Minibinder variants against Mll9516

The target was the Mll9516 protein from Mesorhizobium.

Target sequence: MTMLFLAFSMGPDRYLIDVHQIEEVLPYIDVKVLPGAPTGVLGLVSYNGIPIPLIDVTLLALGRPSERLLSTRIVVTRYPAHDGEQRLLGLIAERVTDTLERDPAEFAPFGLEPGTPPYLGPVASDGSEIIQWVKVEALLSEEIRTALLRQAAMGDQ

Starting binder sequence: GFLEDFDREMAGVKRRIEELRRRAERSGPAEQEELREEGLRLVAELIRRFTARLAARERRAGEGQREELRLLLIQRAAESAQLNEYLDQALRFD

Co-folded model of the target and the binder:
């Protein structure tokens, strides 16, 4: 039983997102980041007329912004909010260059030690390099998830 | 059709990038950066327009066809990003 993943880079290392969590992949190069996001979120981007929160995974993991390149993309993902609804989260990621089919059984656990970033998931081999599953739902801290849910509830009233 | 329209517009964008490269060869660092940004914007706009056309077709399709189109769009975005790495290098003006 295989799953399809989208691959990207943070620095020299390759990471994977489950394609079932991906709504769409967009170019980043000409994106206007809008104000109005809660503290800890890079900003908002308009997606089909709807503002969605935007996280730069390179900034999150390495402390530097993603480069404005043609290969840098916004990966529009779905995450379960605390109210049980699926909501959209835009991820800025570099070198979004491959899809890979892999059996989840090929992945081994990673990072159970304190201090490991919570979004880093299991690892597998891809030829001579290590690839790592990223847990999209863990890219947002609990504080930010709560703030985004509160903000959404106010807009939906 | 759709792919023929994309190829035609991409050829036009490539010609404009060639013009930007020629200007950059006779420009200082500040203008070279401006020309690089213009070239990147041209390619990104083309990709965005055609991605939007595919996404619109996905929304009108039946449930099974919609999932197939979504997967195709994700795979095309990844495949085009490899080409885009090449273009990113070509737009790094001396």
């Amino acid at each position: 039983m295989t799953m399809l993943f989208l691959a990207f880079s943070m620095g020299p290392d390759r990471y994977l997102i489950d394609v079932h969590q991906i709504e769409e992949v967009l170019p980043y190069i000409d994106v206007k980041v809008l104000p109005g996001a809660p503290t800890g979120v890079l900003g908002l981007v308009s997606y089909n007329g709807i503002p969605i929160p935007l996280i730069d995974v390179t900034l999150l993991a390495l402390g530097r912004p993603s480069e404005r390149l043609l290969s840098t993309r916004i990966v529009v993902t779905r995450y379960p909010a605390h109210d049980g609804e699926q909501r959209l989260l835009g991820l800025i990621a570099e070198r979004v260059t491959d899809t890979l089919e892999r059996d989840p059984a090929e992945f081994a656990p990673f990072g159970l030690e304190p201090g490991t970033p919570p979004y880093l998931g299991p690892v597998a081999s891809d030829g001579s390099e290590i690839i790592q599953w990223v847990k999209v739902e863990a890219l947002l801290s609990e504080e930010i998830r709560t703030a985004l849910l509160r903000q959404a509830a106010m807009g939906d009233q | 059709g759709f792919l023929e329209d994309f190829d035609r517009e991409m050829a036009g964008v490539k010609r404009r990038i060639e013009e930007l490269r020629r200007r950059a060869e006779r420009s200082g660092p500040a203008e070279q950066e401006e020309l690089r940004e213009e070239g990147l914007r041209l390619v990104a706009e083309l990709i965005r327009r055609f991605t939007a056309r595919l996404a619109a077709r996905e929304r009108r399709a039946g449930e099974g066809q919609r999932e197939e189109l979504r997967l195709l769009l994700i795979q095309r975005a990844a495949e085009s990003a490899q080409l885009n790495e090449y273009l990113d290098q070509a737009l790094r003006f001396d």

All structures and binding effects described here were computed, and none was measured.

The first trial changed aspartate 88 to asparagine in the starting binder, which served as the baseline until a variant bettered it. Asp88, on helix 3, lay against the target's Leu69 and Leu70 and hydrogen-bonded to the backbone of Leu70 and Ser71. Under this change, predicted affinity went down. The variant could not be placed reliably on the target. Since the two side chains are similar in size, the charge or hydrogen-bonding pattern of aspartate probably mattered.

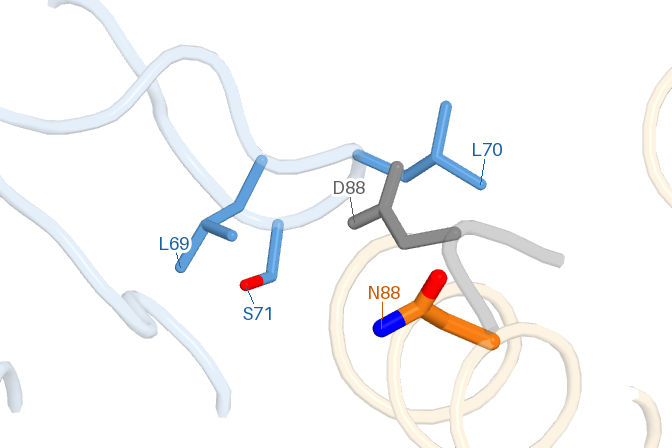
Aspartate 88 to asparagine, with the old side chain in gray, the new one in orange and the target's Leu69, Leu70 and Ser71 in blue. In every panel, a dashed line is a polar contact in that particular model; the text follows the consensus of the predictions, so the two can differ.

Trial 2 changed glutamine 82 to alanine on helix 3, where Gln82 rested on the target's Thr97 and hydrogen-bonded to Asp98. Given alanine, the variant was expected to surpass the baseline in binding, and it became the new baseline. Ala82 only grazed Thr97. The binder's Asn84 gained a hydrogen bond to target Arg73, while its Arg70 and Asp88 lost their bonds to the backbone of target Val19 and Ser71 respectively, and Asp88 left target Leu69. A smaller residue may have let the helix settle differently, but the contacts did not clearly explain the gain.

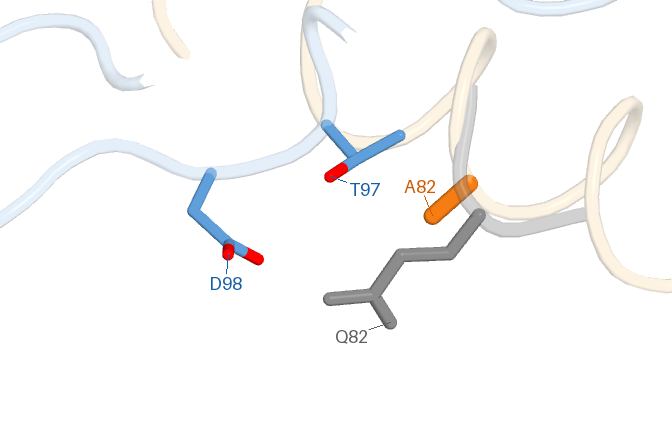
Glutamine 82 to alanine, beside the target's Thr97 and Asp98.

Trial 3 changed arginine 70 to glutamate. Arg70, on the binder's helix 3, hydrogen-bonded to the backbone of target Ile22 and sat near the like charge of target Arg78. When glutamate was applied, modelled binding weakened greatly, and no dependable bound arrangement emerged. An acid might seem a good partner for Arg78, but glutamate cannot donate a hydrogen bond to a backbone carbonyl, and that bond was probably worth more.

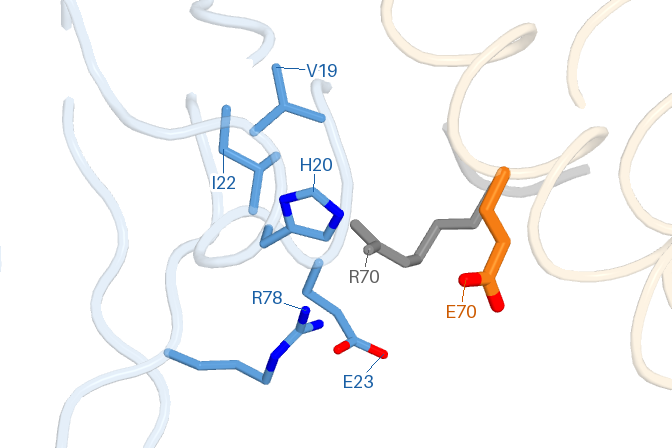
Arginine 70 to glutamate, near the target's Val19, Ile22 and Arg78.

Trial 4 changed alanine 81 to valine on helix 3, where Ala81 nestled among the target's Ser71, Arg73 and Thr97. The predicted consequence was that binding worsened sharply. The variant's position on the target was uncertain. Valine branches close to the backbone, so it likely crowded a space suited to a methyl group, and it also favors a helix less than alanine does.

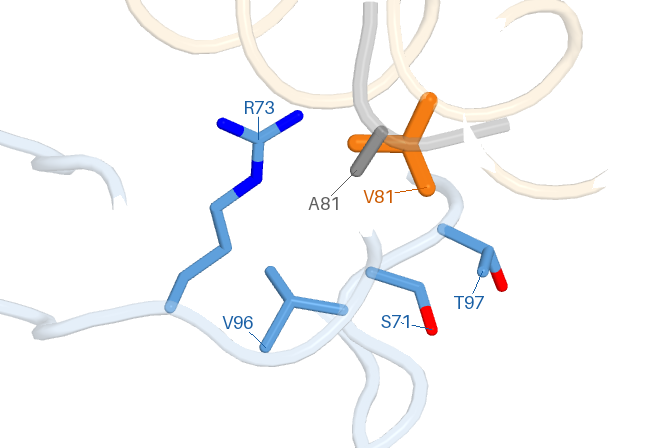
Alanine 81 to valine, among the target's Ser71, Arg73, Val96 and Thr97.

Trial 5 changed alanine 81 to tryptophan, at the same contact with target Ser71, Arg73 and Thr97. Under tryptophan, computed affinity dropped steeply, and there was no trustworthy model of the complex. With both a modest branched residue and a large aromatic one faring badly, lack of room was the simplest reading.

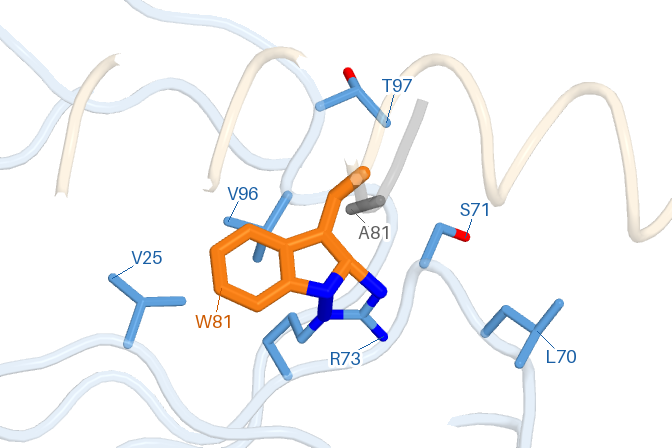
Alanine 81 to tryptophan, with the target's Val25, Ser71, Arg73 and Thr97.

Trial 6 changed arginine 70 to aspartate, replacing the side chain that reached the backbone of target Ile22. Given this change, the variant was expected to fall far short of the baseline in binding. Its contacts could not be established. Like glutamate, aspartate offers no side-chain donor, and its negative charge may have been unwelcome near the target's carbonyl oxygens.

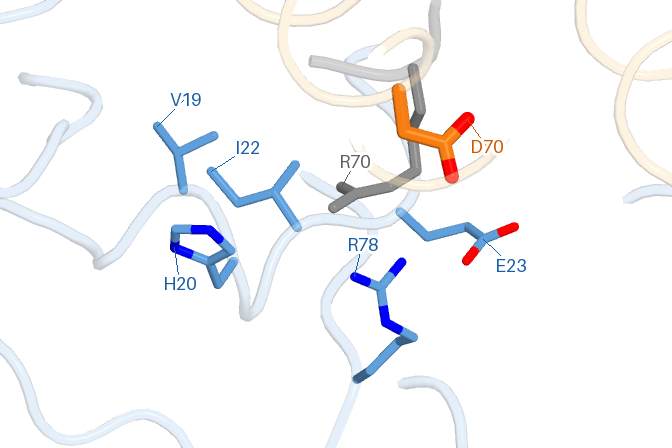
Arginine 70 to aspartate, near the target's Val19, Ile22, Glu23 and Arg78.

Trial 7 changed isoleucine 74 to arginine on helix 3, where Ile74 made nonpolar contact with the target's Val19 and Ile22. With arginine in place, the hold on the target was predicted to weaken severely. No reliable binding geometry was found. The change probably pushed a long, charged group into a hydrophobic patch, where little would repay the cost of shedding its water.

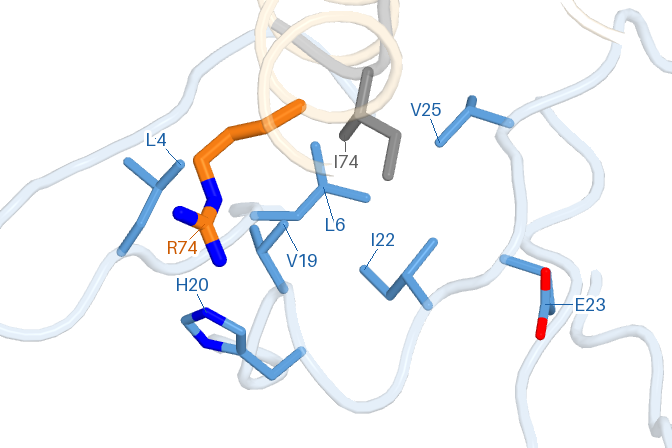
Isoleucine 74 to arginine, with the variant laid onto the earlier design's pose beside the target's Val19, Ile22 and Val25.

Trial 8 changed arginine 70 to asparagine, putting a neutral amide in place of the residue bonded to the backbone of target Ile22. The computed result was that binding worsened, though less than with either acid. Again the binder had no well-defined placement. Asparagine can donate hydrogen bonds and adds no negative charge, but it was probably too short to stand in for arginine.

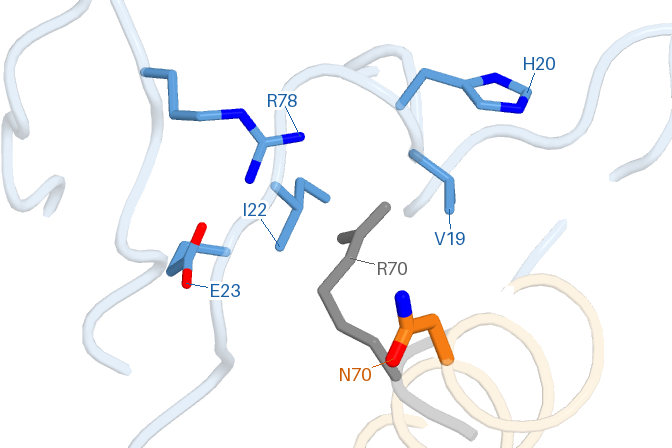
Arginine 70 to asparagine, near the target's Val19, His20, Ile22 and Arg78.

Trial 9 changed alanine 78 to asparagine. Ala78, on the binder's helix 3, lay against Thr97 and Asp98 in a strand of the target. Under asparagine, predicted affinity fell a long way, and the complex could not be modelled with confidence. The helix seemed to pass too close to this strand to accept a larger polar side chain easily.

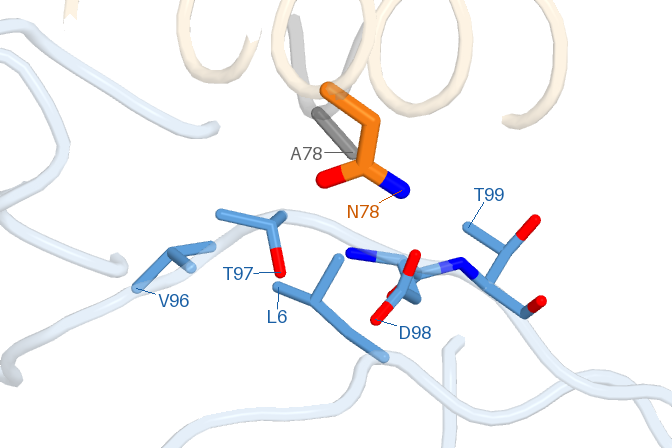
Alanine 78 to asparagine, alongside the target's Val96, Thr97, Asp98 and Thr99.

Trial 10 changed leucine 73 to arginine on helix 3, where Leu73 had no consistent contact with the target. Given arginine, the variant was expected to surpass the baseline in binding by a wide margin, and the change was carried forward with Ala82. The binder's new Arg73 formed a salt bridge with target Glu24. Elsewhere, binder Arg36 lost a hydrogen bond to the backbone of target Arg68, binder Thr51 lost one to Glu24, and binder Ala44 parted from target Pro27. The new charge pair, made from a previously idle position, apparently outweighed these losses.

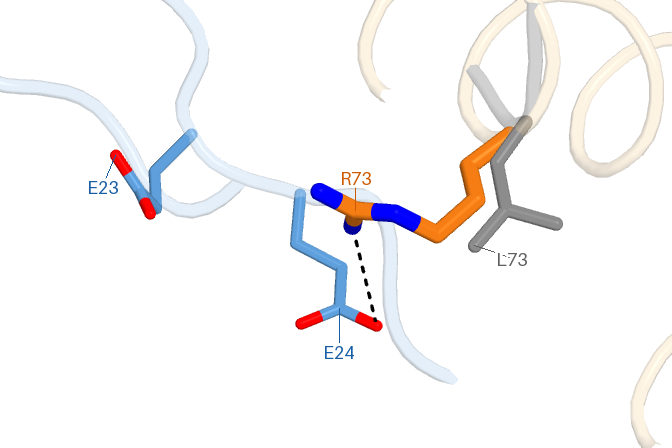
Leucine 73 to arginine, beside the target's Glu23 and Glu24.

Trial 11 changed alanine 77 to tryptophan on helix 3, where Ala77 touched the target's Val25. When tryptophan was introduced, modelled binding became much weaker. Trp77 hydrogen-bonded to target Glu24 and pressed against the target's Val25, Pro27 and Arg73. Binder Ser80 gained a hydrogen bond to target Arg73 and binder Glu85 met target Thr97, but binder Ala81 lost contact with target Arg73. Added contacts need not mean a better fit, and the bulky ring may have wedged the helix out of its close seating.

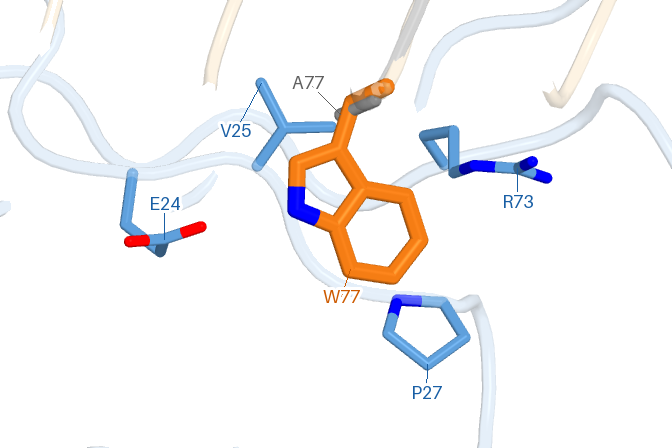
Alanine 77 to tryptophan, among the target's Glu24, Val25, Pro27 and Arg73.

Trial 12 changed isoleucine 74 to phenylalanine, at the nonpolar contact with target Val19 and Ile22. The predicted consequence was poorer binding. Phe74 kept those partners and also reached the target's Glu23, Glu24 and Val25, while binder Ala81 again came away from target Arg73. The ring suited the hydrophobic character of the site, but its size and flat shape probably fitted less well than isoleucine.

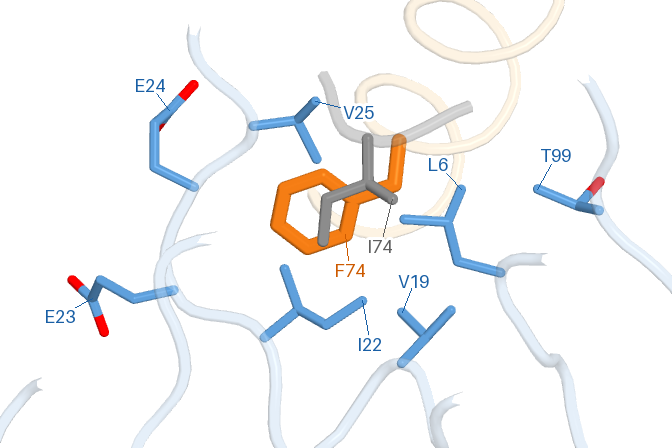
Isoleucine 74 to phenylalanine, with the target's Val19, Ile22, Glu23, Glu24 and Val25.

Trial 13 changed alanine 78 to asparagine again, now in the baseline carrying Arg73. Ala78 still lay against target Thr97 and Asp98. Under this change, computed affinity went down sharply. Asn78 retained those contacts and added a hydrogen bond to the backbone of Asp98, but binder Leu71 and Ile74 lost touch with target Val19, as did binder Ala81 with target Arg73. Making room for the amide likely disturbed packing along the helix in both directions.

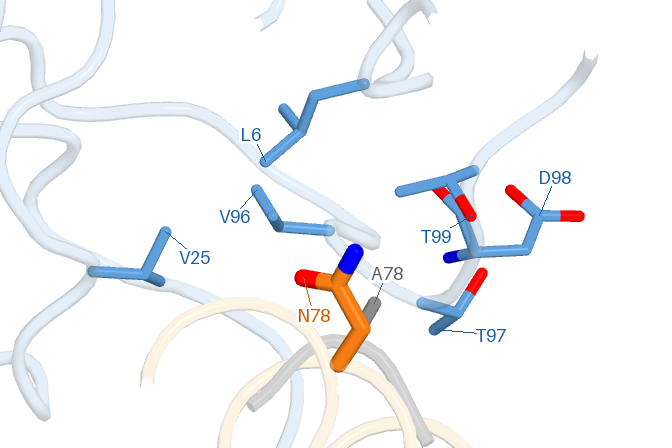
Alanine 78 to asparagine, near the target's Val25, Thr97, Asp98 and Thr99.

Trial 14 changed arginine 76 to leucine on helix 3, where Arg76 made no lasting contact with the target. Given leucine, the variant was expected to bind better than the baseline, and the change was kept alongside Arg73 and Ala82. Leu76 did not steadily engage the target either, so the contacts did not explain the gain. One possibility was that removing a positive charge a turn away from the binder's Arg73 steadied the helix.

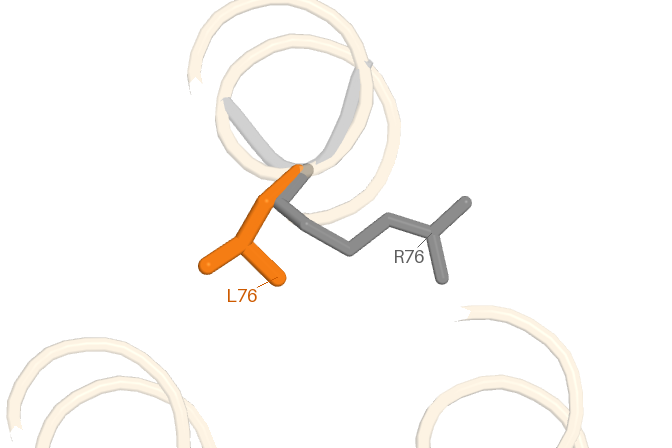
Arginine 76 to leucine, with no target residue close enough to be drawn.

Trial 15 changed asparagine 84 to tyrosine on helix 3, where Asn84 leaned on Leu70 in a target loop. With tyrosine applied, binding was predicted to persist about unchanged, and the baseline kept asparagine. Tyr84 rested on the same leucine and found no new partner. The position appeared to have room for a ring without benefiting from one.

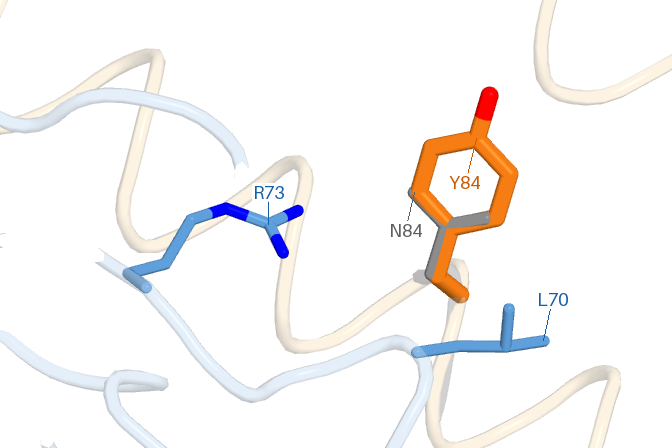
Asparagine 84 to tyrosine, beside the target's Leu70 and Arg73.

Trial 16 changed arginine 36 to aspartate on helix 2, where Arg36 only brushed the target's Leu70. The computed effect was that binding worsened. Asp36 had no persistent contact with the target. Losing so light a touch hardly explained the result, and the reversed charge or aspartate's poor fit to a helix may have contributed.

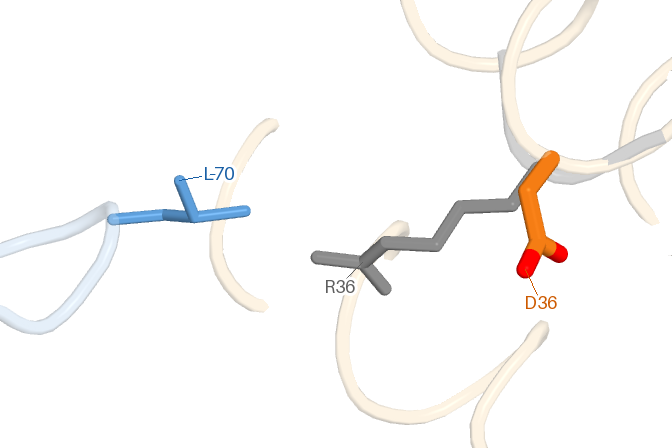
Arginine 36 to aspartate, near the target's Leu70.

Trial 17 changed arginine 70 to aspartate in the updated baseline, where Arg70 hydrogen-bonded to the backbone of target Val19 and Ile22 and remained near target Arg78. Under aspartate, predicted affinity dropped heavily, and the variant had no clear seat on the target. The changes adopted since trial 6 had apparently not made those backbone bonds dispensable.

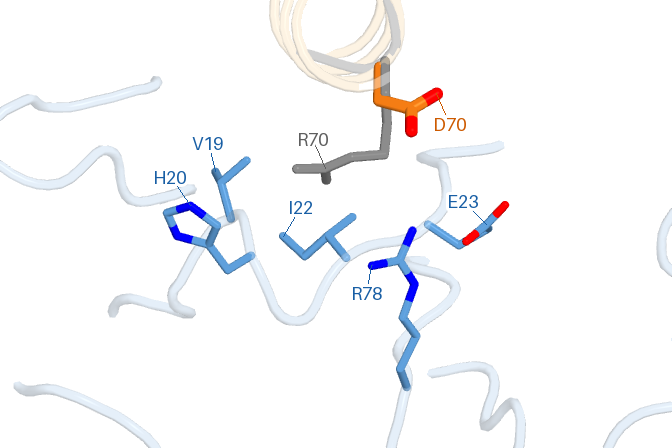
Arginine 70 to aspartate, with the variant laid onto the earlier design's pose near the target's Val19, Ile22 and Arg78.

Trial 18 changed alanine 82 to proline on helix 3, where Ala82 now sat against target Thr97. Given proline, the variant was expected to fall far below the baseline in binding. Pro82 still touched Thr97, and binder Asp88 gained a hydrogen bond to the backbone of target Leu70, so the contacts did not account for the loss. Proline lacks the backbone amide hydrogen that a helix relies on, and it probably destabilized the main binding helix.

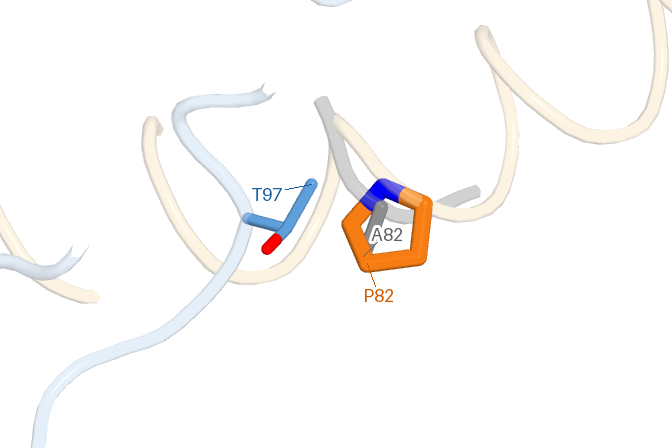
Alanine 82 to proline, beside the target's Thr97.

The best design overall was the variant from trial 14, which combined glutamine 82 to alanine, leucine 73 to arginine and arginine 76 to leucine. It was predicted to bind far better than the starting binder, and its interface was modelled with confidence.

Final binder sequence: GFLEDFDREMAGVKRRIEELRRRAERSGPAEQEELREEGLRLVAELIRRFTARLAARERRAGEGQREELRLLRIQLAAESAALNEYLDQALRFD

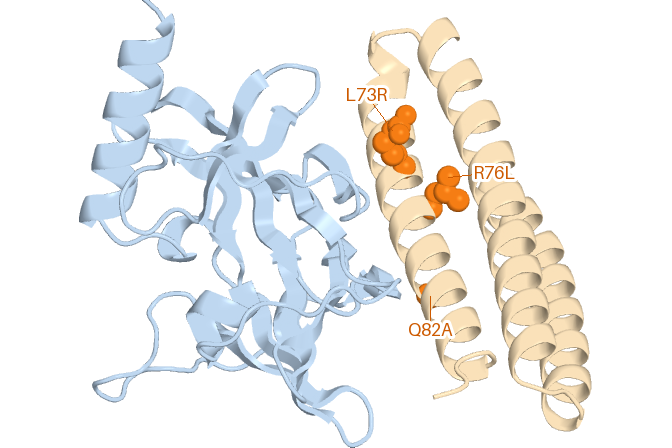
The whole final complex, with the target in pale blue, the binder in pale orange and the side chains that differ from the start as orange spheres.

Taken together, the predictions favored a binder that laid an unbroken helix 3 closely against the target. Toward one end, they favored arginine at binder position 70, to reach the backbone of target Val19 and Ile22, and arginine at 73, to pair with target Glu24. Isoleucine at 74 suited the hydrophobic patch at target Val19 and Ile22. In the middle, they favored alanine at binder positions 77, 78, 81 and 82, where the helix passed the target's Val25, Ser71, Arg73, Thr97 and Asp98. Near target Leu70, binder position 84 accepted asparagine or tyrosine, while 88 did better with aspartate than asparagine. Leucine was preferred to arginine at binder position 76, for reasons that remained unclear. The final model also had binder Leu71 against target Val19, binder Gln75 against target Leu4 and Thr99, and binder Glu85 in a salt bridge with target Arg95, though no trial tested these positions.

The predictions disfavored acidic or short side chains at binder position 70, arginine or phenylalanine at 74, larger residues at 77, 78 and 81, proline at 82, and aspartate at 36. In the tightly fitted middle of the helix, extra bulk lowered predicted affinity even when it brought new contacts.